# Reading a Zinc-Binding Domain Through Its Binder

The binder in this story covers a mixed surface. At its center the target offers the exposed edge of a strand, with a greasy pocket beside it. Around that lie aromatic side chains and a generous scatter of arginines and lysines. A partner here has to deal with backbone, oil and positive charge all at once.

The target is a zinc-binding domain-containing protein from Sphingomonadales, and the binder is a 70-residue minibinder. The structures and outcomes described here are all computed; none has been measured in a laboratory.

Target sequence: MKQPPFGWIPGRENYMPLRTLFDCALYKVNLRVTCKACDHSRVVDAPGLWWLAERKRWDQDIRTFSRRFYCGECWRKRRFVVRNVKVIQSQEEAEGPLLPGPDKREWKARLSRYRA

Starting binder sequence: NSAEERLARELERAVREYDESDGDPDEMFRALSRILERYERRYGMSEEELMRVLSEVLKKSPYFFINRRN

The two are predicted to dock like this:
């Protein structure tokens, strides 16, 4: 059974918000992304997002990373590009195809640097 | 081998190219638009028909595309 992320306070929505993609991957918390224009919402795999940001050497702050999302639903339905999303941590399983994540060796190496 | 099947394959290829590269969703959207416009013009496909095929192609997509360019 998976334990709740470190810092969770039962009985509160958005208990203790995690700030970085690495923290989400570490505590196994995913991200629910919601388009502010059409309300389309999906749970996205945080380990995959972390690995992408890590390989690219991007800022892993979730608010900064959230600017990279494009709402495909708005484009599909209306041919209108929307980049305005809300991102909330979620215990739900990721939906749809997963981004490539780190292999075990890469993950262990990152943990070693974090703890050192 | 209908026009719909060919349309689906072209749309799928454009999405796959975005997925397999460090792609920009804007470039993918432009490629998709060009394909849809060509099939409307060349085969007279209706907006409803184009959108139905597009929806089927994107069904497996998260509907949130990530700008992967540096």
């Amino acid at each position: 059974m998976k334990q709740p992320p470190f810092g969770w306070i039962p009985g509160r929505e958005n208990y203790m918000p995690l700030r970085t993609l690495f923290d989400c991957a570490l505590y196994k918390v995913n991200l629910r992304v919601t388009c502010k224009a059409c309300d389309h919402s999906r749970v996205v795999d945080a380990p995959g997002l972390w690995w992408l940001a890590e390989r690219k050497r991007w800022d892993q702050d979730i608010r900064t990373f959230s600017r990279r999302f494009y709402c495909g639903e708005c484009w599909r339905k209306r041919r209108f590009v929307v980049r305005n999303v809300k991102v909330i941590q979620s215990q739900e399983e990721a939906e749809g195809p997963l981004l490539p994540g780190p292999d075990k060796r890469e993950w262990k190496a990152r943990l070693s640097r974090y703890r050192a | 081998n209908s026009a719909e099947e060919r349309l689906a394959r072209e749309l799928e290829r454009a999405v796959r190219e975005y997925d397999e590269s460090d792609g920009d969703p804007d470039e993918m959207f432009r490629a998709l638009s060009r394909i849809l416009e060509r099939y409307e013009r060349r085969y007279g496909m209706s907006e409803e028909e184009l959108m139905r095929v597009l929806s089927e192609v994107l069904k497996k997509s998260p509907y949130f595309f990530i700008n992967r360019r540096n």

In the starting model, the binder's C-terminal strand pairs with the target's strand around Tyr70, and binder Phe64 fills the pocket. Helix 2 of the binder lies over target Tyr70 and Trp75, while helix 3 runs past target Arg76. Each mutant below is compared with the template, the best design so far.

## The binder's strand and its flanks

The first mutant carries Met51→Ala in helix 3 and Arg68→Trp in the tail. Met51 lies against target Arg76; Arg68 rests on Leu52 and bonds to Lys56 through its backbone. Predicted affinity is lower, so the template stays. Neither new residue keeps a steady target contact, and the whole binder shifts. Alanine is probably too short to replace methionine's reach, but the pair can't be separated.

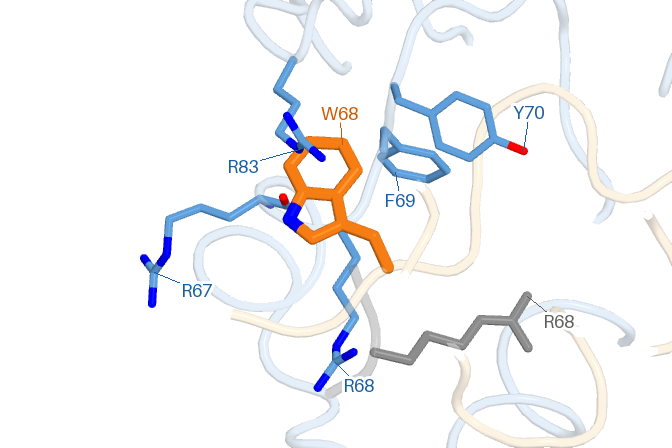
Arg68→Trp, with the old binder laid onto the new pose, near target Arg68, Phe69 and Tyr70; old side chain gray, new one orange, target residues blue. Only one of the repeated predictions is pictured each time, with dashes for its possible hydrogen bonds; the text follows the consensus of the predictions, so the two can differ.

Next come Phe65→Leu in the strand and Arg69→Tyr in the tail. Phe65 pairs backbone to backbone with target Tyr70 and covers Gly72, while Arg69 makes a backbone hydrogen bond to target Arg68. Computed binding goes down sharply, and the mutant is dropped. Leu65 keeps the backbone pairing but loses Gly72, and Tyr69 only grazes Trp58 and Arg68. Leucine lacks phenylalanine's broad ring, which may be part of the cost.

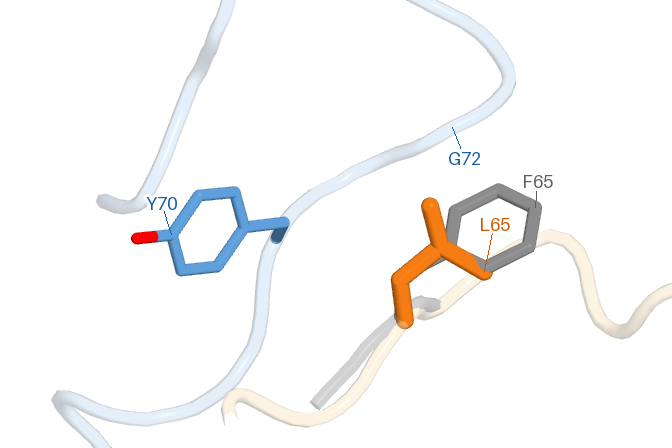
Phe65→Leu beside target Tyr70 and Gly72.

A triple mutant combines Pro25→Ala, Met51→Asp and Asn67→Pro. Pro25, in helix 2, touches Tyr70; Met51 touches Arg76; Asn67 sits just past the strand and hydrogen-bonds through its backbone with target Arg68. Predicted affinity is lower, and the template is kept. Ala25 still touches Tyr70 and Asp51 gains a salt bridge with Arg76, but Pro67 has only side-chain contact with Trp58 and Arg68. A likely factor is that proline's backbone has less hydrogen-bonding capacity than asparagine's.

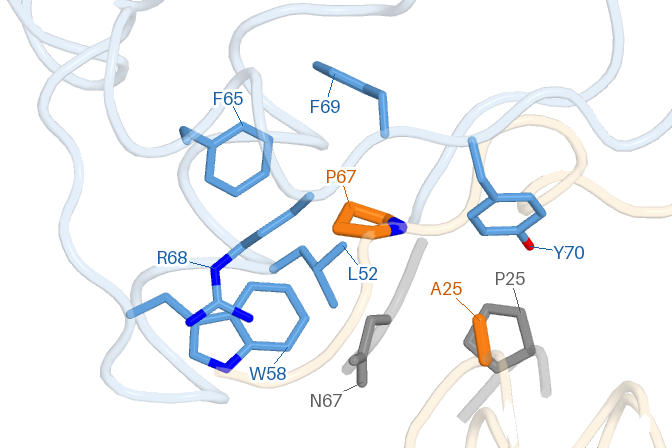
Asn67→Pro and Pro25→Ala near target Trp58, Arg68 and Tyr70.

Then Glu27→Asp in helix 2 is paired with Tyr63→Gly in the loop before the strand. Glu27 has no steady target contact. Tyr63 spreads over His40, Gly72, Glu73 and Arg76, and its backbone pairs with Gly72. Computed binding goes up, and this mutant becomes the template. Gly63 keeps only the backbone pairing, and Asp27 still touches nothing steadily. The contacts don't explain a gain that comes with less contact; perhaps the tyrosine's bulk carried a cost.

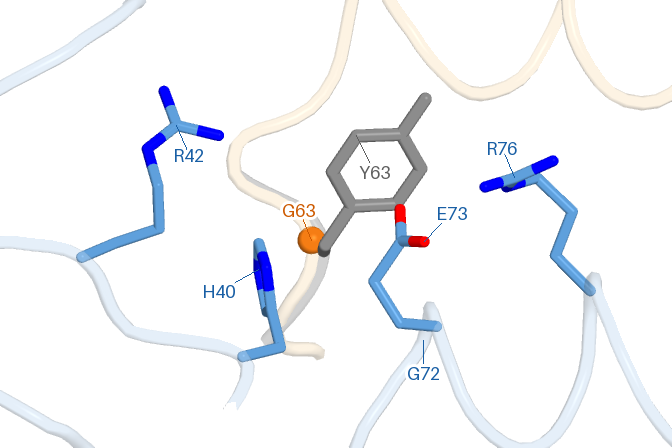
Tyr63→Gly near target His40, Gly72, Glu73 and Arg76.

## The pocket and the helices above it

The following mutant makes three replacements: Phe29→Gln in helix 2, Leu58→Lys in helix 3 and Phe64→Gln in the strand. Phe29 covers Tyr70 and Trp75, Leu58 leans on Arg76, and Phe64 fills a pocket lined by Val33, Cys35, Cys71 and Val85, among others. Predicted affinity is much lower, and the template stands. The model finds no trustworthy placement, so there are no new contacts to read. All three changes put polar groups where greasy ones sat, a plausible shared cause.

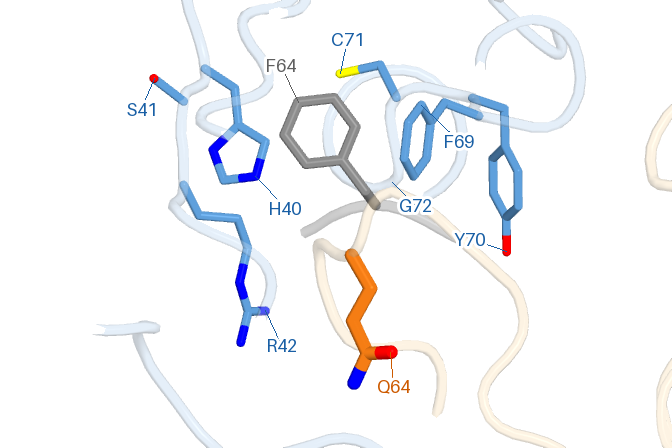
Phe64→Gln near target His40, Arg42 and Cys71.

Another triple joins Phe29→Gly, Glu47→Arg in helix 3 and a second try at Asn67→Pro. Phe29 still covers Tyr70 and Trp75, Glu47 has no steady contact in this template, and Asn67 holds its backbone bonds to Arg68. Computed binding falls steeply, and the mutant is set aside. Again the predicted pose can't be trusted. Glycine has no side chain to cover the target's aromatics, which probably contributes.

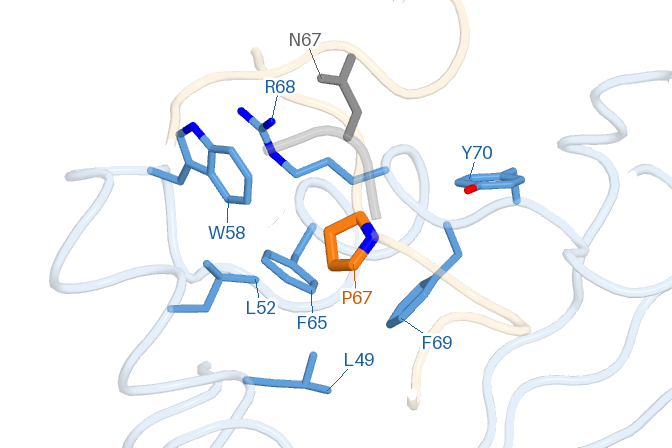
Asn67→Pro near target Trp58, Arg68 and Tyr70.

Phe64→Glu is tried alone, in the same pocket. The result is a large drop in predicted affinity, and the template is unchanged. Glu64 does find partners: a hydrogen bond to His40 and a salt bridge with Arg42. It gives up Val33, Cys35, Cys71 and Val85, however. The likely reason is that one charge pair doesn't repay placing a charged group where a greasy ring was buried.

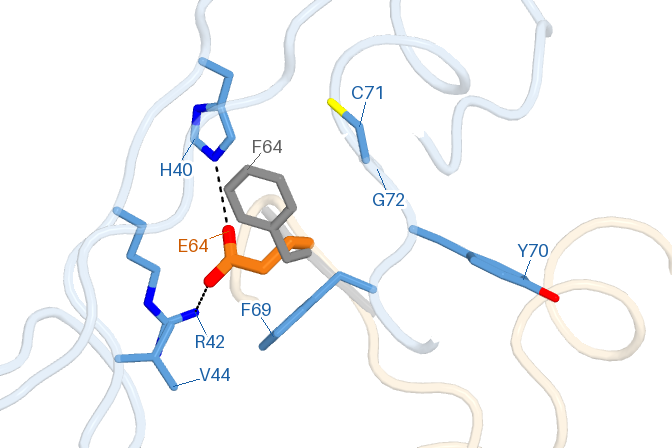
Phe64→Glu near target His40, Arg42 and Cys71.

## Helix 2, from Tyr70 toward Arg79

Asp26→Glu changes a residue near the start of helix 2, whose side chain hydrogen-bonds to Tyr70 and rests against it. Computed binding goes up, and the replacement is carried forward. Glu26 keeps both contacts with Tyr70 and adds one with Val81, although a neighboring hydrogen bond from Asp24 to Tyr70 disappears. The acid is the same but the side chain is longer, and that extra reach is the likely benefit.

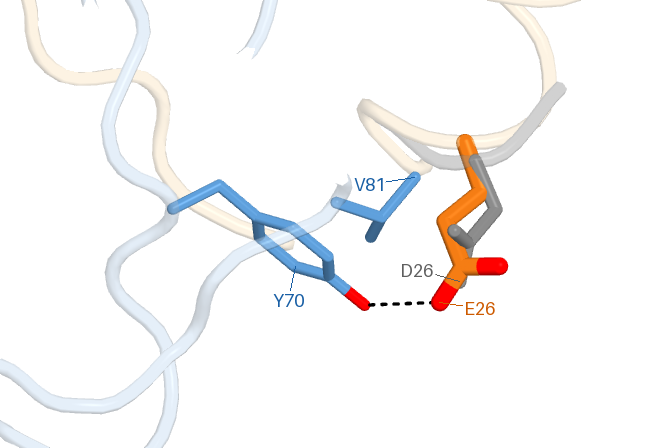
Asp26→Glu beside target Tyr70 and Val81.

Farther along the helix, Leu36→Tyr replaces a side chain that just grazes Arg79. Predicted affinity is lower, and the template remains. Tyr36 actually makes fuller contact with Arg79, so the contacts don't account for the loss.

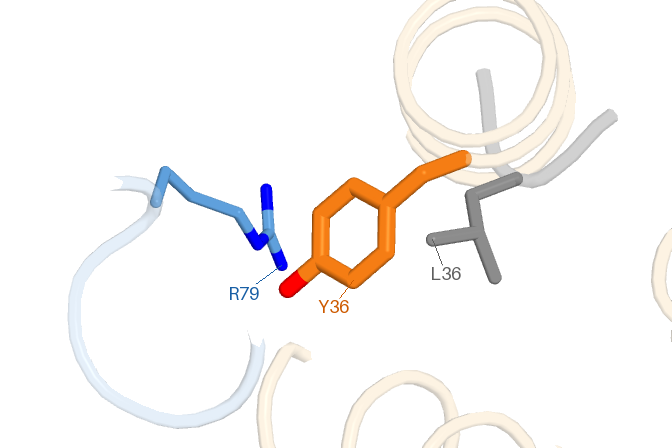
Leu36→Tyr beside target Arg79.

## The loop before the strand

Here Leu32→Phe in helix 2 joins two loop changes, Pro62→Gly and Gly63→His. Leu32 touches Trp75. Pro62 makes backbone hydrogen bonds to His40 and Arg42, and Gly63 pairs with Gly72. Computed binding goes down, and none of the three is kept. Phe32 still meets Trp75 and His63 adds contact with His40, but Gly62 loses its backbone bonds. His63 also restores bulk where glycine had replaced tyrosine, a possible cost that this trio can't isolate.

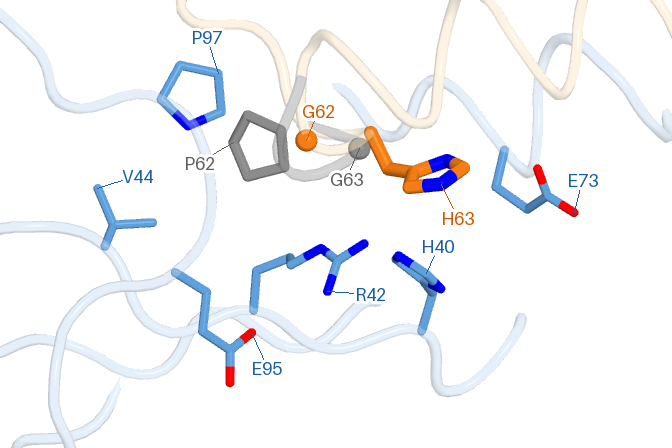
Gly63→His and Pro62→Gly near target His40, Arg42 and Pro97.

Pro62→Gly returns with Phe29→Tyr and Met51→Asp. In the template, Phe29 covers Tyr70 and Trp75, Met51 brushes Arg76 and Arg79, and Pro62 bonds to His40 and Arg42. Predicted affinity is higher, and all three become part of the template. Tyr29 now touches Trp75 and Val81, Asp51 forms a salt bridge with Arg76, and Gly62 keeps its bond to His40 while Ser61's backbone takes up Arg42. The new pairing of opposite charges is a likely contributor, though the gain belongs to the set.

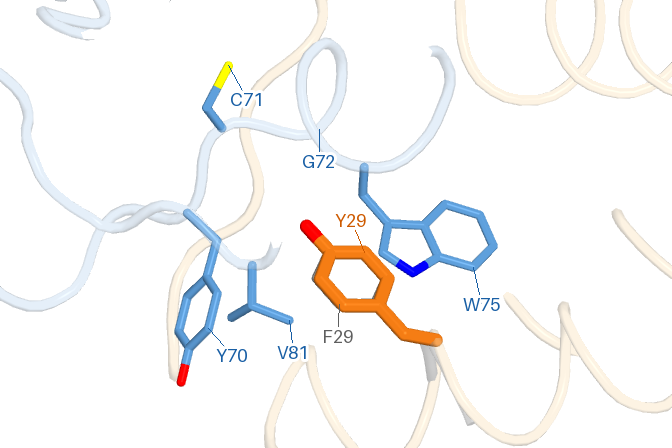
Phe29→Tyr near target Tyr70, Trp75 and Val81.

## Around Tyr70, Trp75 and Arg76

Glu26→Arg is combined with Leu58→Pro. Glu26 hydrogen-bonds to Tyr70 and touches Val81; Leu58 only skims Arg76. Computed binding is lower, so the template holds. Arg26 still lies against Tyr70 and Val81 but loses the hydrogen bond and comes close to target Arg83. Like charges repel, a probable penalty, though proline inside a helix could also do harm.

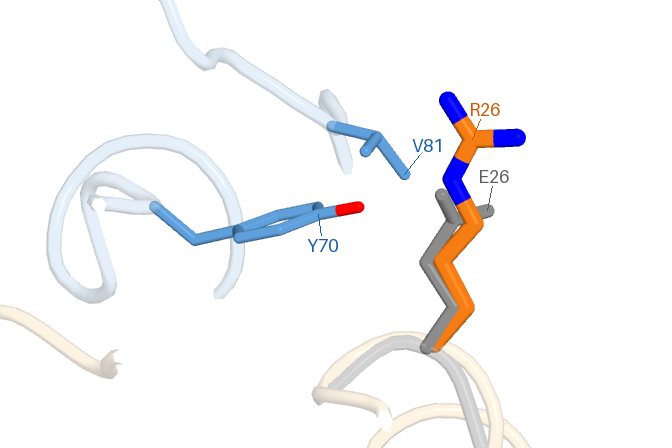
Glu26→Arg beside target Tyr70 and Val81.

The next mutant has Tyr29→Leu, Ser33→Tyr and Ser55→Ala. Tyr29 touches Trp75 and Val81, Ser33 is at the margin of Trp75, and Ser55 rests on Arg76. Predicted affinity drops a long way, and the template is retained. Leu29 keeps Trp75 but loses Val81, Tyr33 adds only marginal contact, and Ala55 stays against Arg76. Losing the aromatic ring at 29 may matter, but the three changes arrive together.

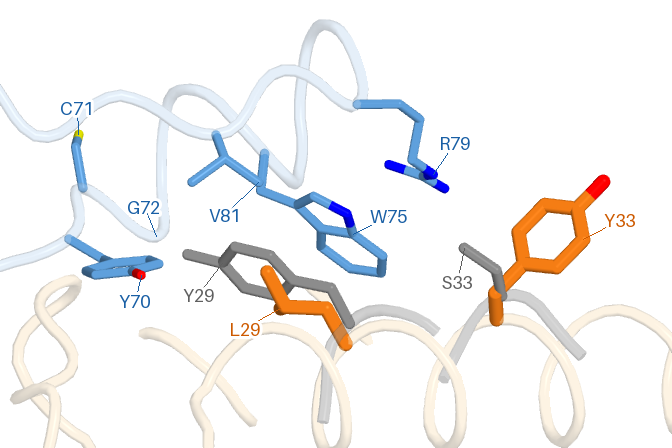
Tyr29→Leu and Ser33→Tyr near target Trp75, Arg79 and Val81.

Tyr29→Phe keeps a ring at that position, again alongside Ser55→Ala. The old residues touch Trp75 and Val81, and Arg76, respectively. Computed binding is essentially unchanged, and the template stays in place. Phe29 rests on Tyr70 and Trp75, and Ala55 on Arg76. The ring seems to count for more than tyrosine's hydroxyl.

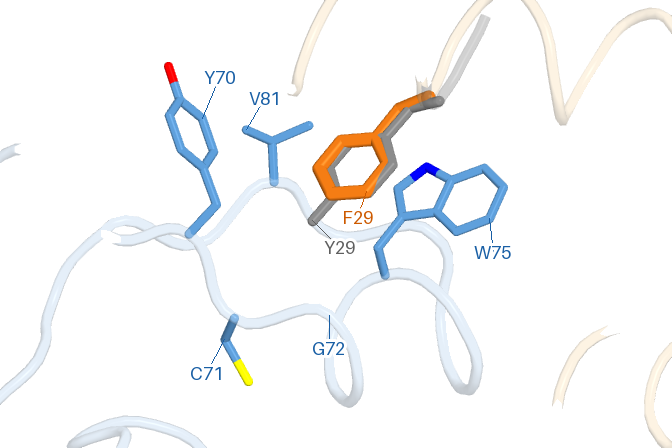
Tyr29→Phe near target Tyr70, Trp75 and Val81.

Pro25→Leu is a single replacement at the start of helix 2, where proline rests on Tyr70. Predicted affinity is lower, and proline stays. Leu25 also touches Tyr70, yet the hydrogen bonds from Asp24 and Glu26 to that tyrosine vanish. Proline's rigid ring may help hold this stretch in place.

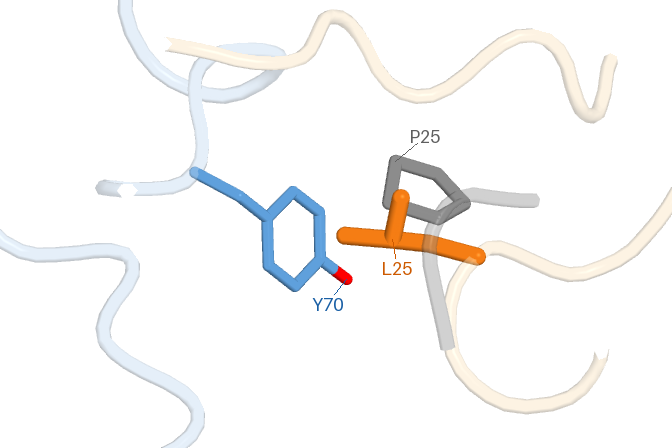
Pro25→Leu beside target Tyr70.

One more triple brings together Asp22→Trp, Tyr29→Gln and Ser55→Gln. Asp22 forms a salt bridge with Lys56, Tyr29 covers Trp75 and Val81, and Ser55 lies on Arg76. Computed binding goes down heavily, and the template is untouched. No reliable pose emerges. The mutant gives up both a negative charge facing Lys56 and an aromatic ring facing Trp75, either of which could hurt.

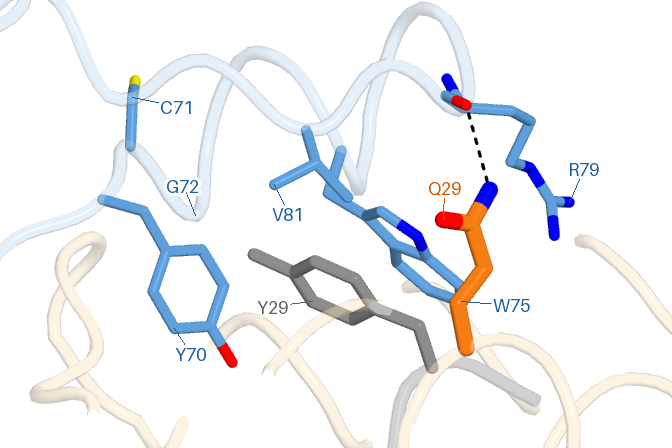
Tyr29→Gln near target Tyr70, Trp75 and Val81.

The best design overall is therefore the mutant that brought in Tyr29, Asp51 and Gly62, on top of Glu26, Asp27 and Gly63. Its predicted affinity is much higher than the starting design's.

Final binder sequence: NSAEERLARELERAVREYDESDGDPEDMYRALSRILERYERRYGMSEEELDRVLSEVLKKSGGFFINRRN

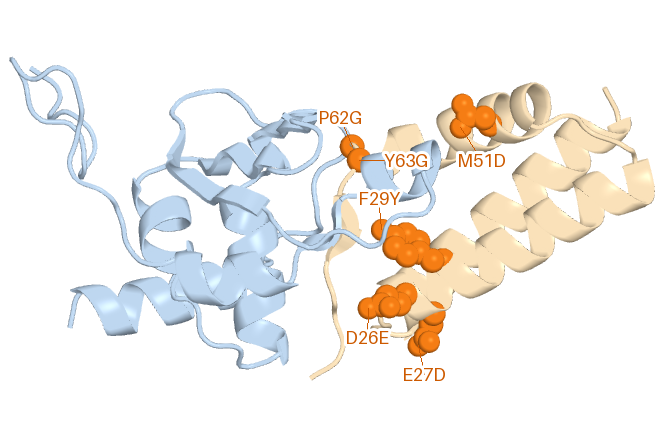
The whole final complex, target pale blue and binder pale orange, with side chains that differ from the start as orange spheres.

## What this target wants from a binder

The predictions favor a large greasy aromatic at binder position 64, in the pocket beside the target's strand. Glutamate alone costs a great deal there, and glutamine fares badly in company. Next to it, Phe65 and Asn67 look worth keeping for their contacts along the strand, and proline at 67 is best avoided, though it was never tested alone.

On helix 2, position 29 appears to want an aromatic ring over Trp75; phenylalanine and tyrosine look interchangeable, while glycine, glutamine and leucine appear only in mutants that fall far. Position 26 favors a long acid that reaches Tyr70 and Val81, and position 25 favors proline over leucine.

The target's positive patches suggest acids: Asp22 facing Lys56 and Asp51 facing Arg76. The evidence for Asp51 is mixed, since it appears in both a losing and a winning set. In the loop, glycine at 63 accompanies a gain and bulk accompanies losses, while glycine at 62 depends on its company. Above all, the predictions warn against putting polar or charged groups in the greasy pocket, and against judging a replacement by its number of contacts alone.